# Designing a minibinder for a MarR family regulator

The target is a DNA-binding transcriptional regulator of the MarR family.

Target sequence: MNKQHNIVDLARELGRAISEMRTFMRQNLQVKIREQNVDITFELLEILGILFRKDGVNQQEIADVIVKDKSSMTYLIDNLEKRGMVERREDQNDRRSKLIYLTEKGRALEKELNPWIREMYEKATMGMEMNDLQVALSQIQKMNENLRKQ

Starting binder: GSEEAERMYEDLLKRIRENEDRLAKFLEVVGEDLRDEVLELTEKFFDLEEALIDMKALEGAKKDRIEALLKEFEETDERMKEVIRRQ

The two are predicted to dock like this:
């Protein structure tokens, strides 16, 4: 197949490159987690990443973002709770659901991870220009918006 | 878990990590036609490692769970060997 036949073929290559970047990011963080003997796995860190941005999120909202079924998400939240990273609290607006909150230990982990994440993105952007990155961001956001409209 | 289950846990974790390292090095030299498959295998070993660690943290070392993960590991390991042979 011709590598540069049309825009659809190039978009598929971009999709593969995005997937590859995710794998490298996972690999980079996993190495650091092992080296520093941090009590977390990458899958659990993805959940914490949502909470780092917005605390007090119900389990279903987290499951929708990382695309997990309910039983798998319950297992992962139980794991985080067992490690002391999160706690469940009653939702004052819906007594049948629980909100997931970071503990003090979970917030301390955020502070520990921030310089590693910064270092990883500094490495990933080495030799890149601000304008080129801005264009890449806007184009990926446009692709995401197009897919969301279905 | 039993002392046997703890040994099984440690042995499997070591083997998973060795394969992750092996694939990371292979990715540096693999041809474009196999690259997606190598990345998929890498993700599978990551998933196995995390499942094993998360099981240990939540439930302790459970022999039947480790045996199930070992079976998955062996299937993935065989796929990895086949991909490396094709290069």
């Amino acid at each position: 197949m011709n590598k540069q036949h049309n825009i659809v073929d190039l978009a598929r290559e971009l999709g593969r490159a995005i997937s590859e970047m995710r794998t490298f990011m996972r690999q980079n963080l996993q190495v650091k987690i092992r080296e520093q003997n941090v009590d977390i796995t990458f899958e659990l860190l993805e959940i914490l990443g949502i909470l780092f941005r917005k605390d007090g999120v119900n389990q279903q909202e987290i499951a929708d973002v990382i695309v997990k079924d309910k039983s798998s998400m319950t297992y992962l939240i139980d794991n985080l709770e067992k490690r002391g990273m999160v706690e469940r609290r009653e939702d004052q607006n819906d007594r049948r659901s629980k909100l997931i909150y970071l503990t003090e230990k979970g917030r301390a982990l955020e502070k520990e991870l921030n310089p590693w994440i910064r270092e990883m993105y500094e490495k990933a952007t080495m030799g890149m220009e601000m304008n080129d990155l801005q264009v890449a961001l806007s184009q990926i956001q446009k692709m995401n918006e197009n897919l969301r409209k279905q | 878990g039993s002392e046997e289950a703890e040994r099984m846990y440690e042995d499997l974790l070591k083997r998973i990590r060795e394969n992750e390292d092996r694939l990371a090095k292979f990715l540096e030299v693999v041809g474009e036609d196999l690259r997606d498959e190598v990345l998929e295998l890498t993700e599978k070993f990551f998933d196995l490692e995390e499942a094993l660690i998360d099981m240990k943290a939540l439930e302790g070392a459970k022999k039947d769970r480790i045996e199930a993960l070992l079976k998955e590991f062996e299937e993935t390991d065989e796929r990895m060997k086949e991909v490396i042979r094709r290069q």

Every structure and outcome here reflects a prediction model's view of the interface, and none is a laboratory measurement.

## Variant 1

What do Phe46Met, Glu49Lys and Glu50Tyr do to the starting binder?

The variant ranks far worse, and the start remains the incumbent, or best design so far. No reliable pose emerges. Originally, in the binder's second helix, Phe46 lies against target Arg26, Gln27 and Gln30, while Glu49 and Glu50 pair with target Arg34 and Arg26. Removing acids that face arginines is a plausible cause.

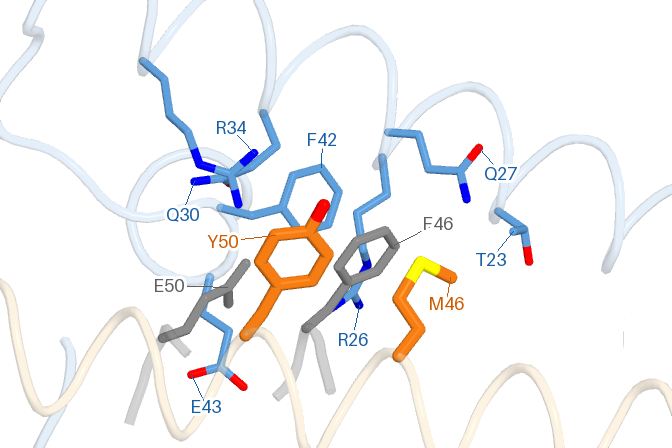
Glu50Tyr and Phe46Met near target Arg26, Gln27 and Gln30, with old side chains gray, new ones orange and target residues blue. Here and below, any dashes link polar atoms that lie close in one sampled model; the text follows the consensus of the predictions, so the two can differ.

## Variant 2

How does the binder fare with Lys14Arg, Glu50Asp and Asp54Asn?

These mutations are expected to enhance affinity, and all are carried forward. The shorter Asp50 keeps the salt bridge to target Arg26. Asn54 replaces a salt bridge to target Arg83 with a hydrogen bond and removes a negative charge beside target Glu43, which may ease repulsion. Binder position 14 has no steady contact either way.

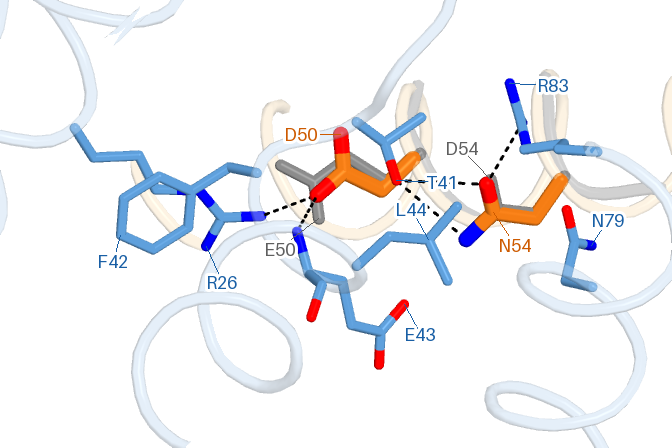
Asp54Asn and Glu50Asp with target Arg26, Thr41, Glu43 and Arg83.

## Variant 3

What follows from Asp50Glu, Met55Leu and Leu58Ile?

The result is far inferior by the score. Glu50 still pairs with target Arg26, Leu55 gains a backbone hydrogen bond with target Tyr75, and Ile58 stops packing against target Lys82, though it gains a backbone bond there. Elsewhere, binder Glu43 loses its bridge to target Arg22 and Asn54 its bond to target Thr41, suggesting a disturbed fit along the helix.

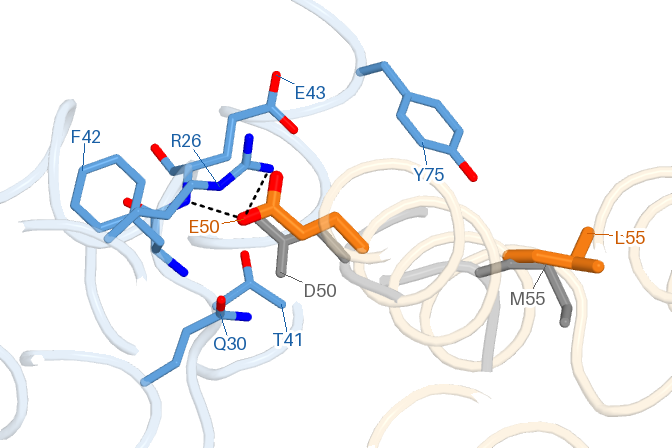
Asp50Glu and Met55Leu with target Arg26, Glu43 and Tyr75.

## Variant 4

What happens with the aromatic mutations Asp50Trp, Met55Tyr and Glu59Trp?

A large reduction in affinity is expected. Trp50 lies against target Arg26 but cannot form a salt bridge. Tyr55 makes a backbone bond with target Tyr75, which Trp59 no longer holds. Bridges to target Arg22, Arg26 and Arg34 also vanish elsewhere, so bulk seems a poor substitute for charge pairing.

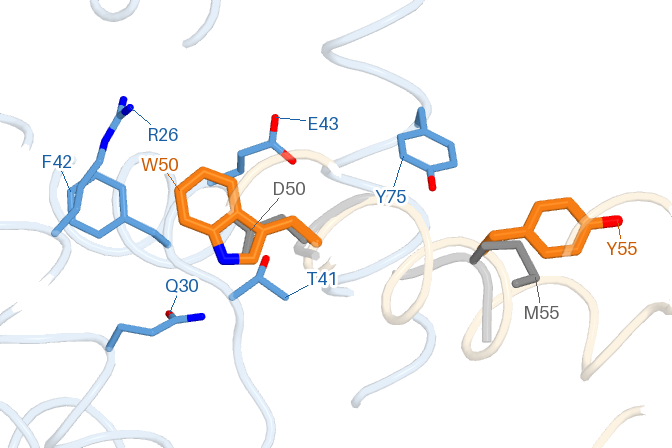
Asp50Trp and Met55Tyr with target Arg26, Phe42 and Tyr75.

## Variant 5

Where do Asp36Val, Ile53Lys and Ala61Val leave the design?

It ranks about the same, so the incumbent stays. Binder position 36 only grazes target Arg16, and loop position 61 has no steady contact. Lys53 rests against target Thr41 as isoleucine did, presumably through its hydrocarbon stem. Binder Glu49 loses its bridge to target Arg34 without evident cost.

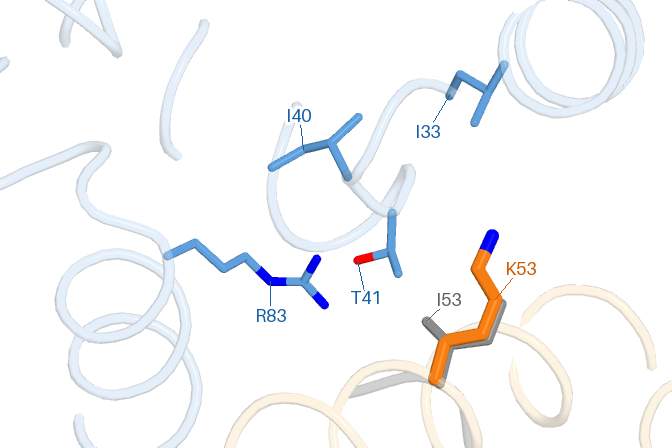
Ile53Lys with target Ile40, Thr41 and Arg83.

## Variant 6

What about Arg17Trp together with Ile53Lys?

This pair is superior by the score and joins the incumbent. In the first helix, Arg17 placed a positive charge against target Arg34; tryptophan keeps the packing without the repulsion. Binder Glu20 and Glu49 lose their bridges to that arginine. Lys53 still touches target Thr41 and was part of the neutral variant 5, making Trp17 the likelier contributor, though it is never tested alone.

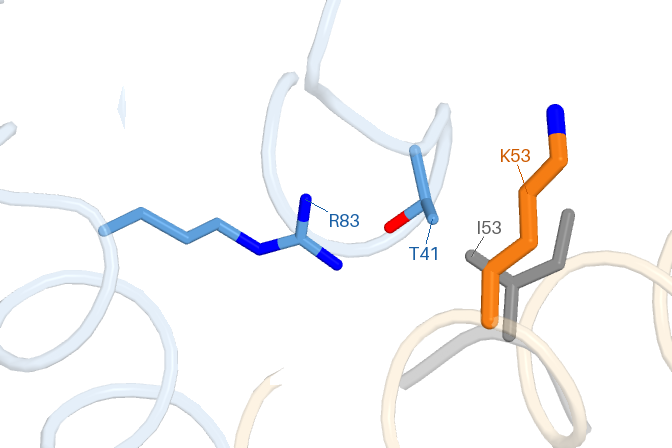
Ile53Lys with target Thr41 and Arg83.

## Variant 7

How do Asp50Asn and Asn54Trp affect the design?

The variant ranks far worse, with no dependable pose. Asn50 lacks the charge that paired with target Arg26. Asn54 had nestled among target Thr41, Leu44, Asn79 and Arg83, where tryptophan is probably too large and cannot reproduce the hydrogen bonds.

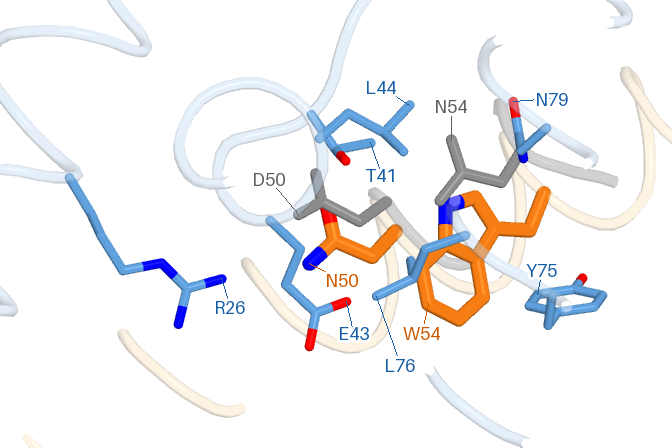
Asn54Trp and Asp50Asn with target Arg26, Thr41, Leu44 and Asn79.

## Variant 8

What is the effect of Glu20Arg, Leu39Val and Glu43Lys in the binder?

They are expected to reduce affinity sharply. Arg20 brings positive charge near target Arg34, and the shorter Val39 no longer reaches target Thr23. Lys43 forfeits both a hydrogen bond to Thr23 and a salt bridge to target Arg26. Both charge reversals appear ill suited to this arginine-rich surface.

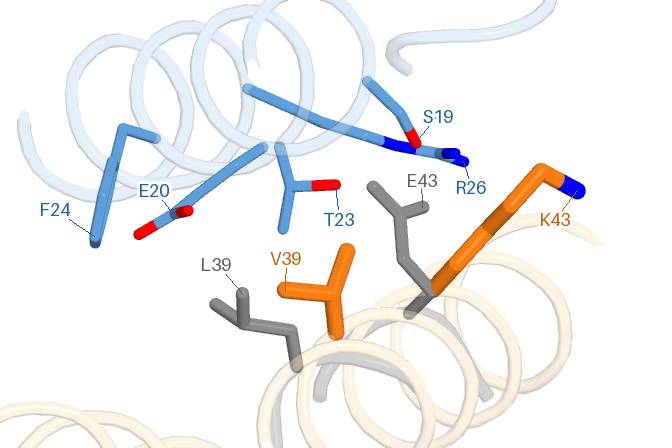
Leu39Val and Glu43Lys with target Glu20, Thr23 and Arg26.

## Variant 9

How does the binder respond to Glu20Leu, Asp21Leu and Lys53Pro?

By the score it is greatly inferior, and its placement becomes uncertain. Binder Glu20 had made little contact, but Asp21 had paired with target Arg34. Proline, lacking a backbone amide hydrogen, may also distort the second helix where it meets target Thr41.

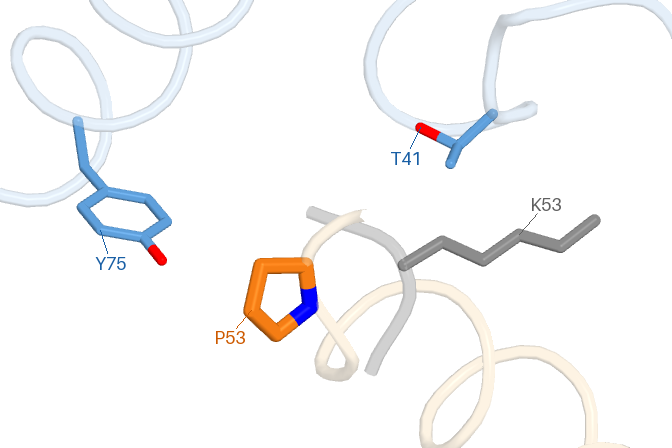
Lys53Pro near target Thr41 and Tyr75, with the variant superimposed on the earlier design's pose.

## Variant 10

What comes of Glu3Pro, Leu27Ile and Ala61Val?

The variant ranks better and becomes the incumbent. The contacts do not explain why: binder positions 3 and 61 have no steady partner before or after, and Ile27 gives up leucine's packing against target Phe24. An effect on the binder's own fold is possible.

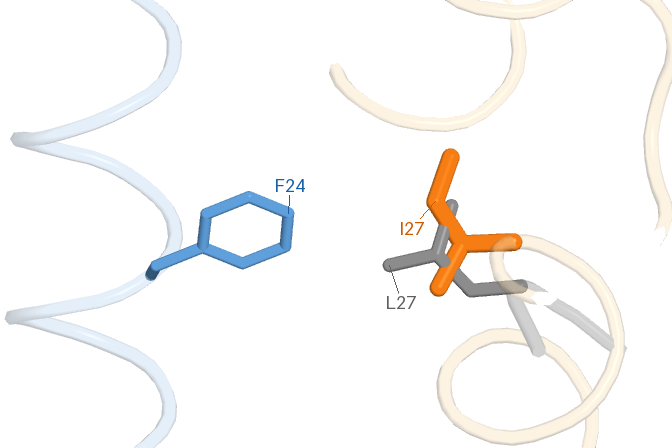
Leu27Ile with target Phe24.

## Variant 11

How do Trp17Tyr, Asn54Asp and Ala57Trp compare with the incumbent?

Together they rank much worse. Tyr17 preserves the packing against target Arg34. Asp54 bridges to target Arg83, but replaces a hydrogen bond to target Glu43 with like charge and loses its packing against target Leu44 and Asn79. Trp57 adds contacts with target Asp39 and Lys82, yet its bulk may displace neighboring binder residues.

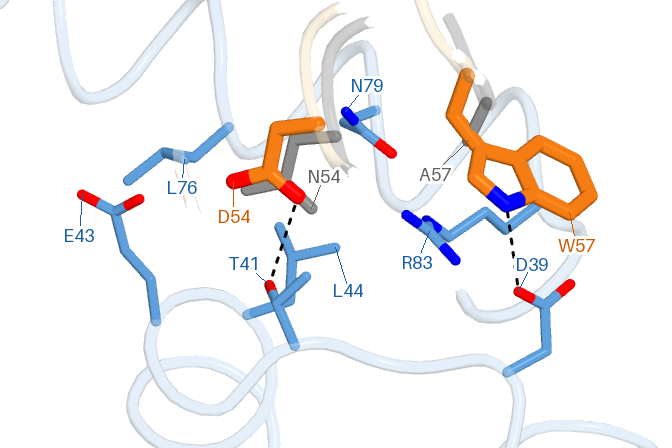
Asn54Asp and Ala57Trp with target Asp39, Glu43, Asn79 and Arg83.

## Variant 12

What do Ala24Val, Glu43Asp and Phe46Met do?

They are expected to reduce affinity. Val24 gains packing against target Gln27, and Met46 touches the same target residues as phenylalanine, though without its flat ring. Asp43 retains target Thr23 but loses the bridge to target Arg26, apparently because it is too short.

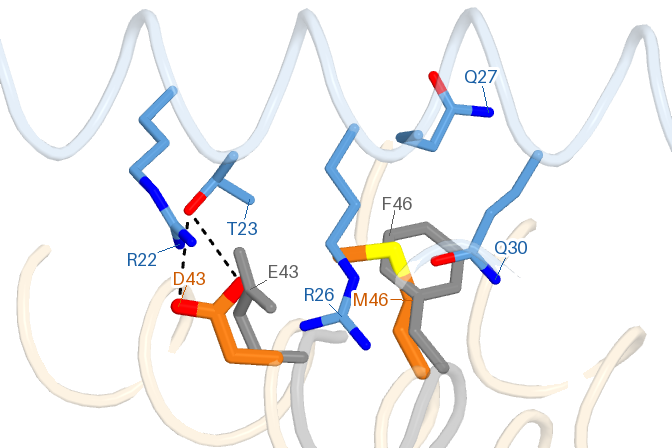
Phe46Met and Glu43Asp with target Thr23, Arg26, Gln27 and Gln30.

## Variant 13

How does the design fare with Asp47Glu, Asp50Lys and Leu58Gln?

It is far inferior by the score, and no trustworthy pose is found. Both aspartates had paired with target Arg26; Glu47 keeps the charge, whereas Lys50 would repel the arginine. Gln58 puts a polar group where leucine lay against target Tyr75, Asp78, Asn79 and Lys82. Either of these last two changes could be disruptive.

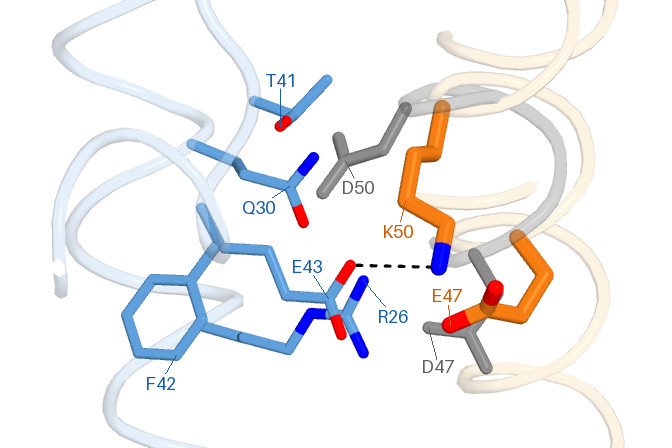
Asp50Lys and Asp47Glu with target Arg26, Gln30 and Glu43.

## Variant 14

What results from Glu43Leu, Ala57Gln and Arg65Met?

Affinity is expected to drop substantially. Leu43 still touches target Thr23 but can neither hydrogen-bond to it nor pair with target Arg26. Gln57 meets target Arg83 as alanine did, while Met65, in the third helix, loses arginine's hydrogen bond to target Tyr75. The missing polar links probably matter.

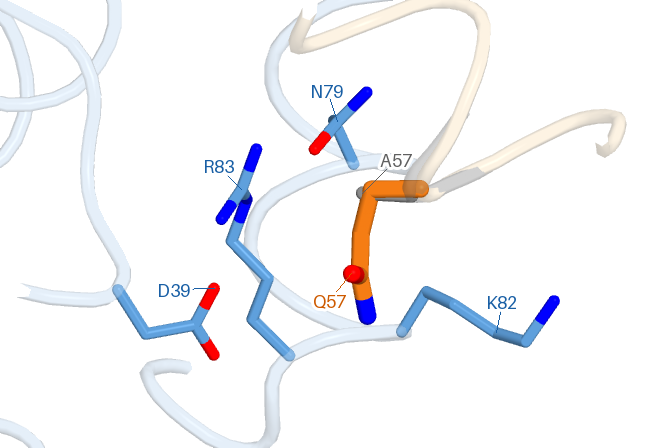
Ala57Gln with target Asn79, Lys82 and Arg83.

## Variant 15

Where do Ala24His and Arg35Lys place the design?

It ranks worse than the incumbent. His24 adds packing and a hydrogen bond with target Gln27, and Lys35 preserves the salt bridge to target Glu20, so the contacts offer no clear explanation.

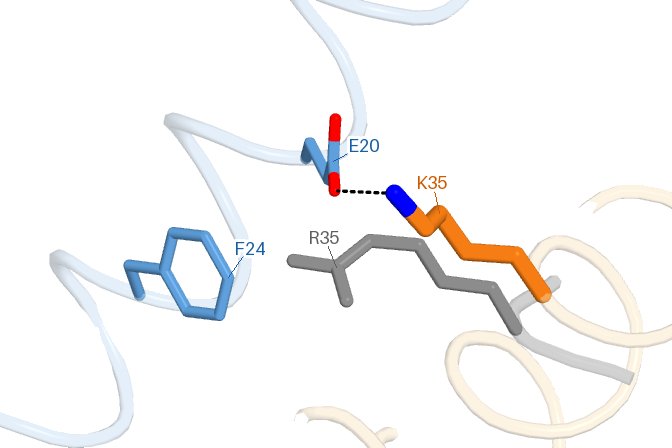
Arg35Lys with target Glu20 and Phe24.

## Variant 16

What happens when Trp17Arg, Asn54Asp and Val61Ala restore the starting residues?

The reversions are inferior by the score. Arg17 again faces target Arg34, and Asp54 again sits near target Glu43. Salt bridges return between binder Glu20 and Arg34 and between Asp54 and target Arg83, but apparently do not offset the repulsions. Binder position 61 still has no steady contact.

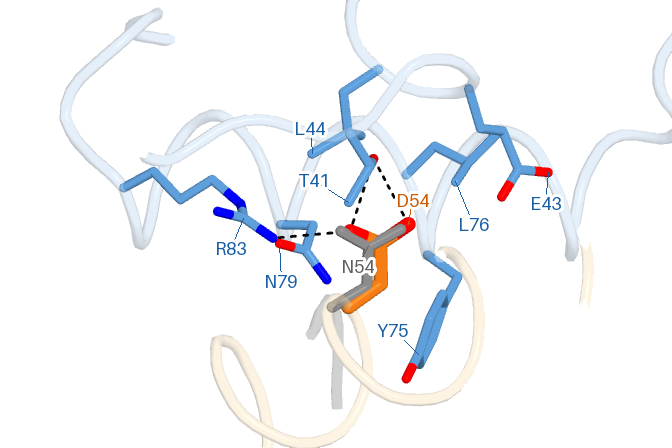
Asn54Asp with target Thr41, Glu43, Asn79 and Arg83.

## The overall best design

Variant 10 is the best, ranking far better than the start with a confidently predicted interface. It carries Glu3Pro, Lys14Arg, Arg17Trp, Leu27Ile, Glu50Asp, Ile53Lys, Asp54Asn and Ala61Val.

Final sequence: GSPEAERMYEDLLRRIWENEDRLAKFIEVVGEDLRDEVLELTEKFFDLEDALKNMKALEGVKKDRIEALLKEFEETDERMKEVIRRQ

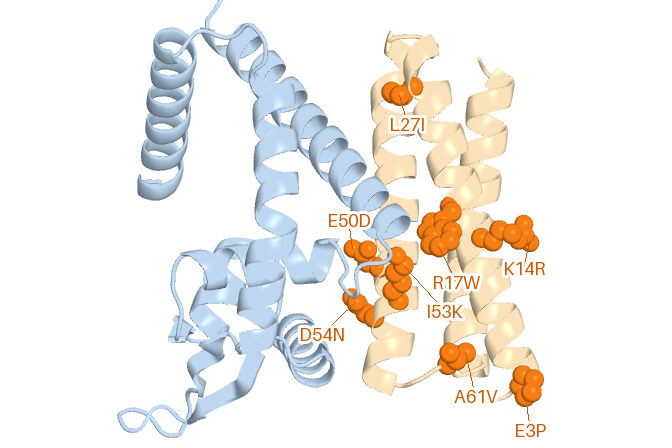
The whole final complex, with the target pale blue, the binder pale orange and side chains that differ from the start as orange spheres.

## What this target wants

Because mutations come in groups, preferences at single positions are inferences. The predictions favor an interface carried by the binder's second helix, with Glu43, Asp47 and Asp50 gathered around target Arg26. They favor a small, neutral hydrogen-bonding residue, Asn54, between target Glu43 and Arg83. Near target Arg34, they prefer an uncharged aromatic, Trp17, alongside the acidic Asp21.

The best design also keeps nonpolar packing from Leu39 against target Thr23 and Phe24, Phe46 against target Arg26, Gln27 and Gln30, and Leu58 against target Tyr75 and Lys82. Binder Arg35 pairs with target Glu20, while Glu59 and Arg65 hydrogen-bond to target Tyr75.

The predictions disfavor positive charge facing target Arg26 or Arg34, removing the acids at binder positions 43 and 50, and shortening Glu43. Variants with an acid restored at binder position 54, tryptophan at 50, 54 or 57, or proline within the second helix also rank worse. An added contact is not enough by itself to improve predicted affinity.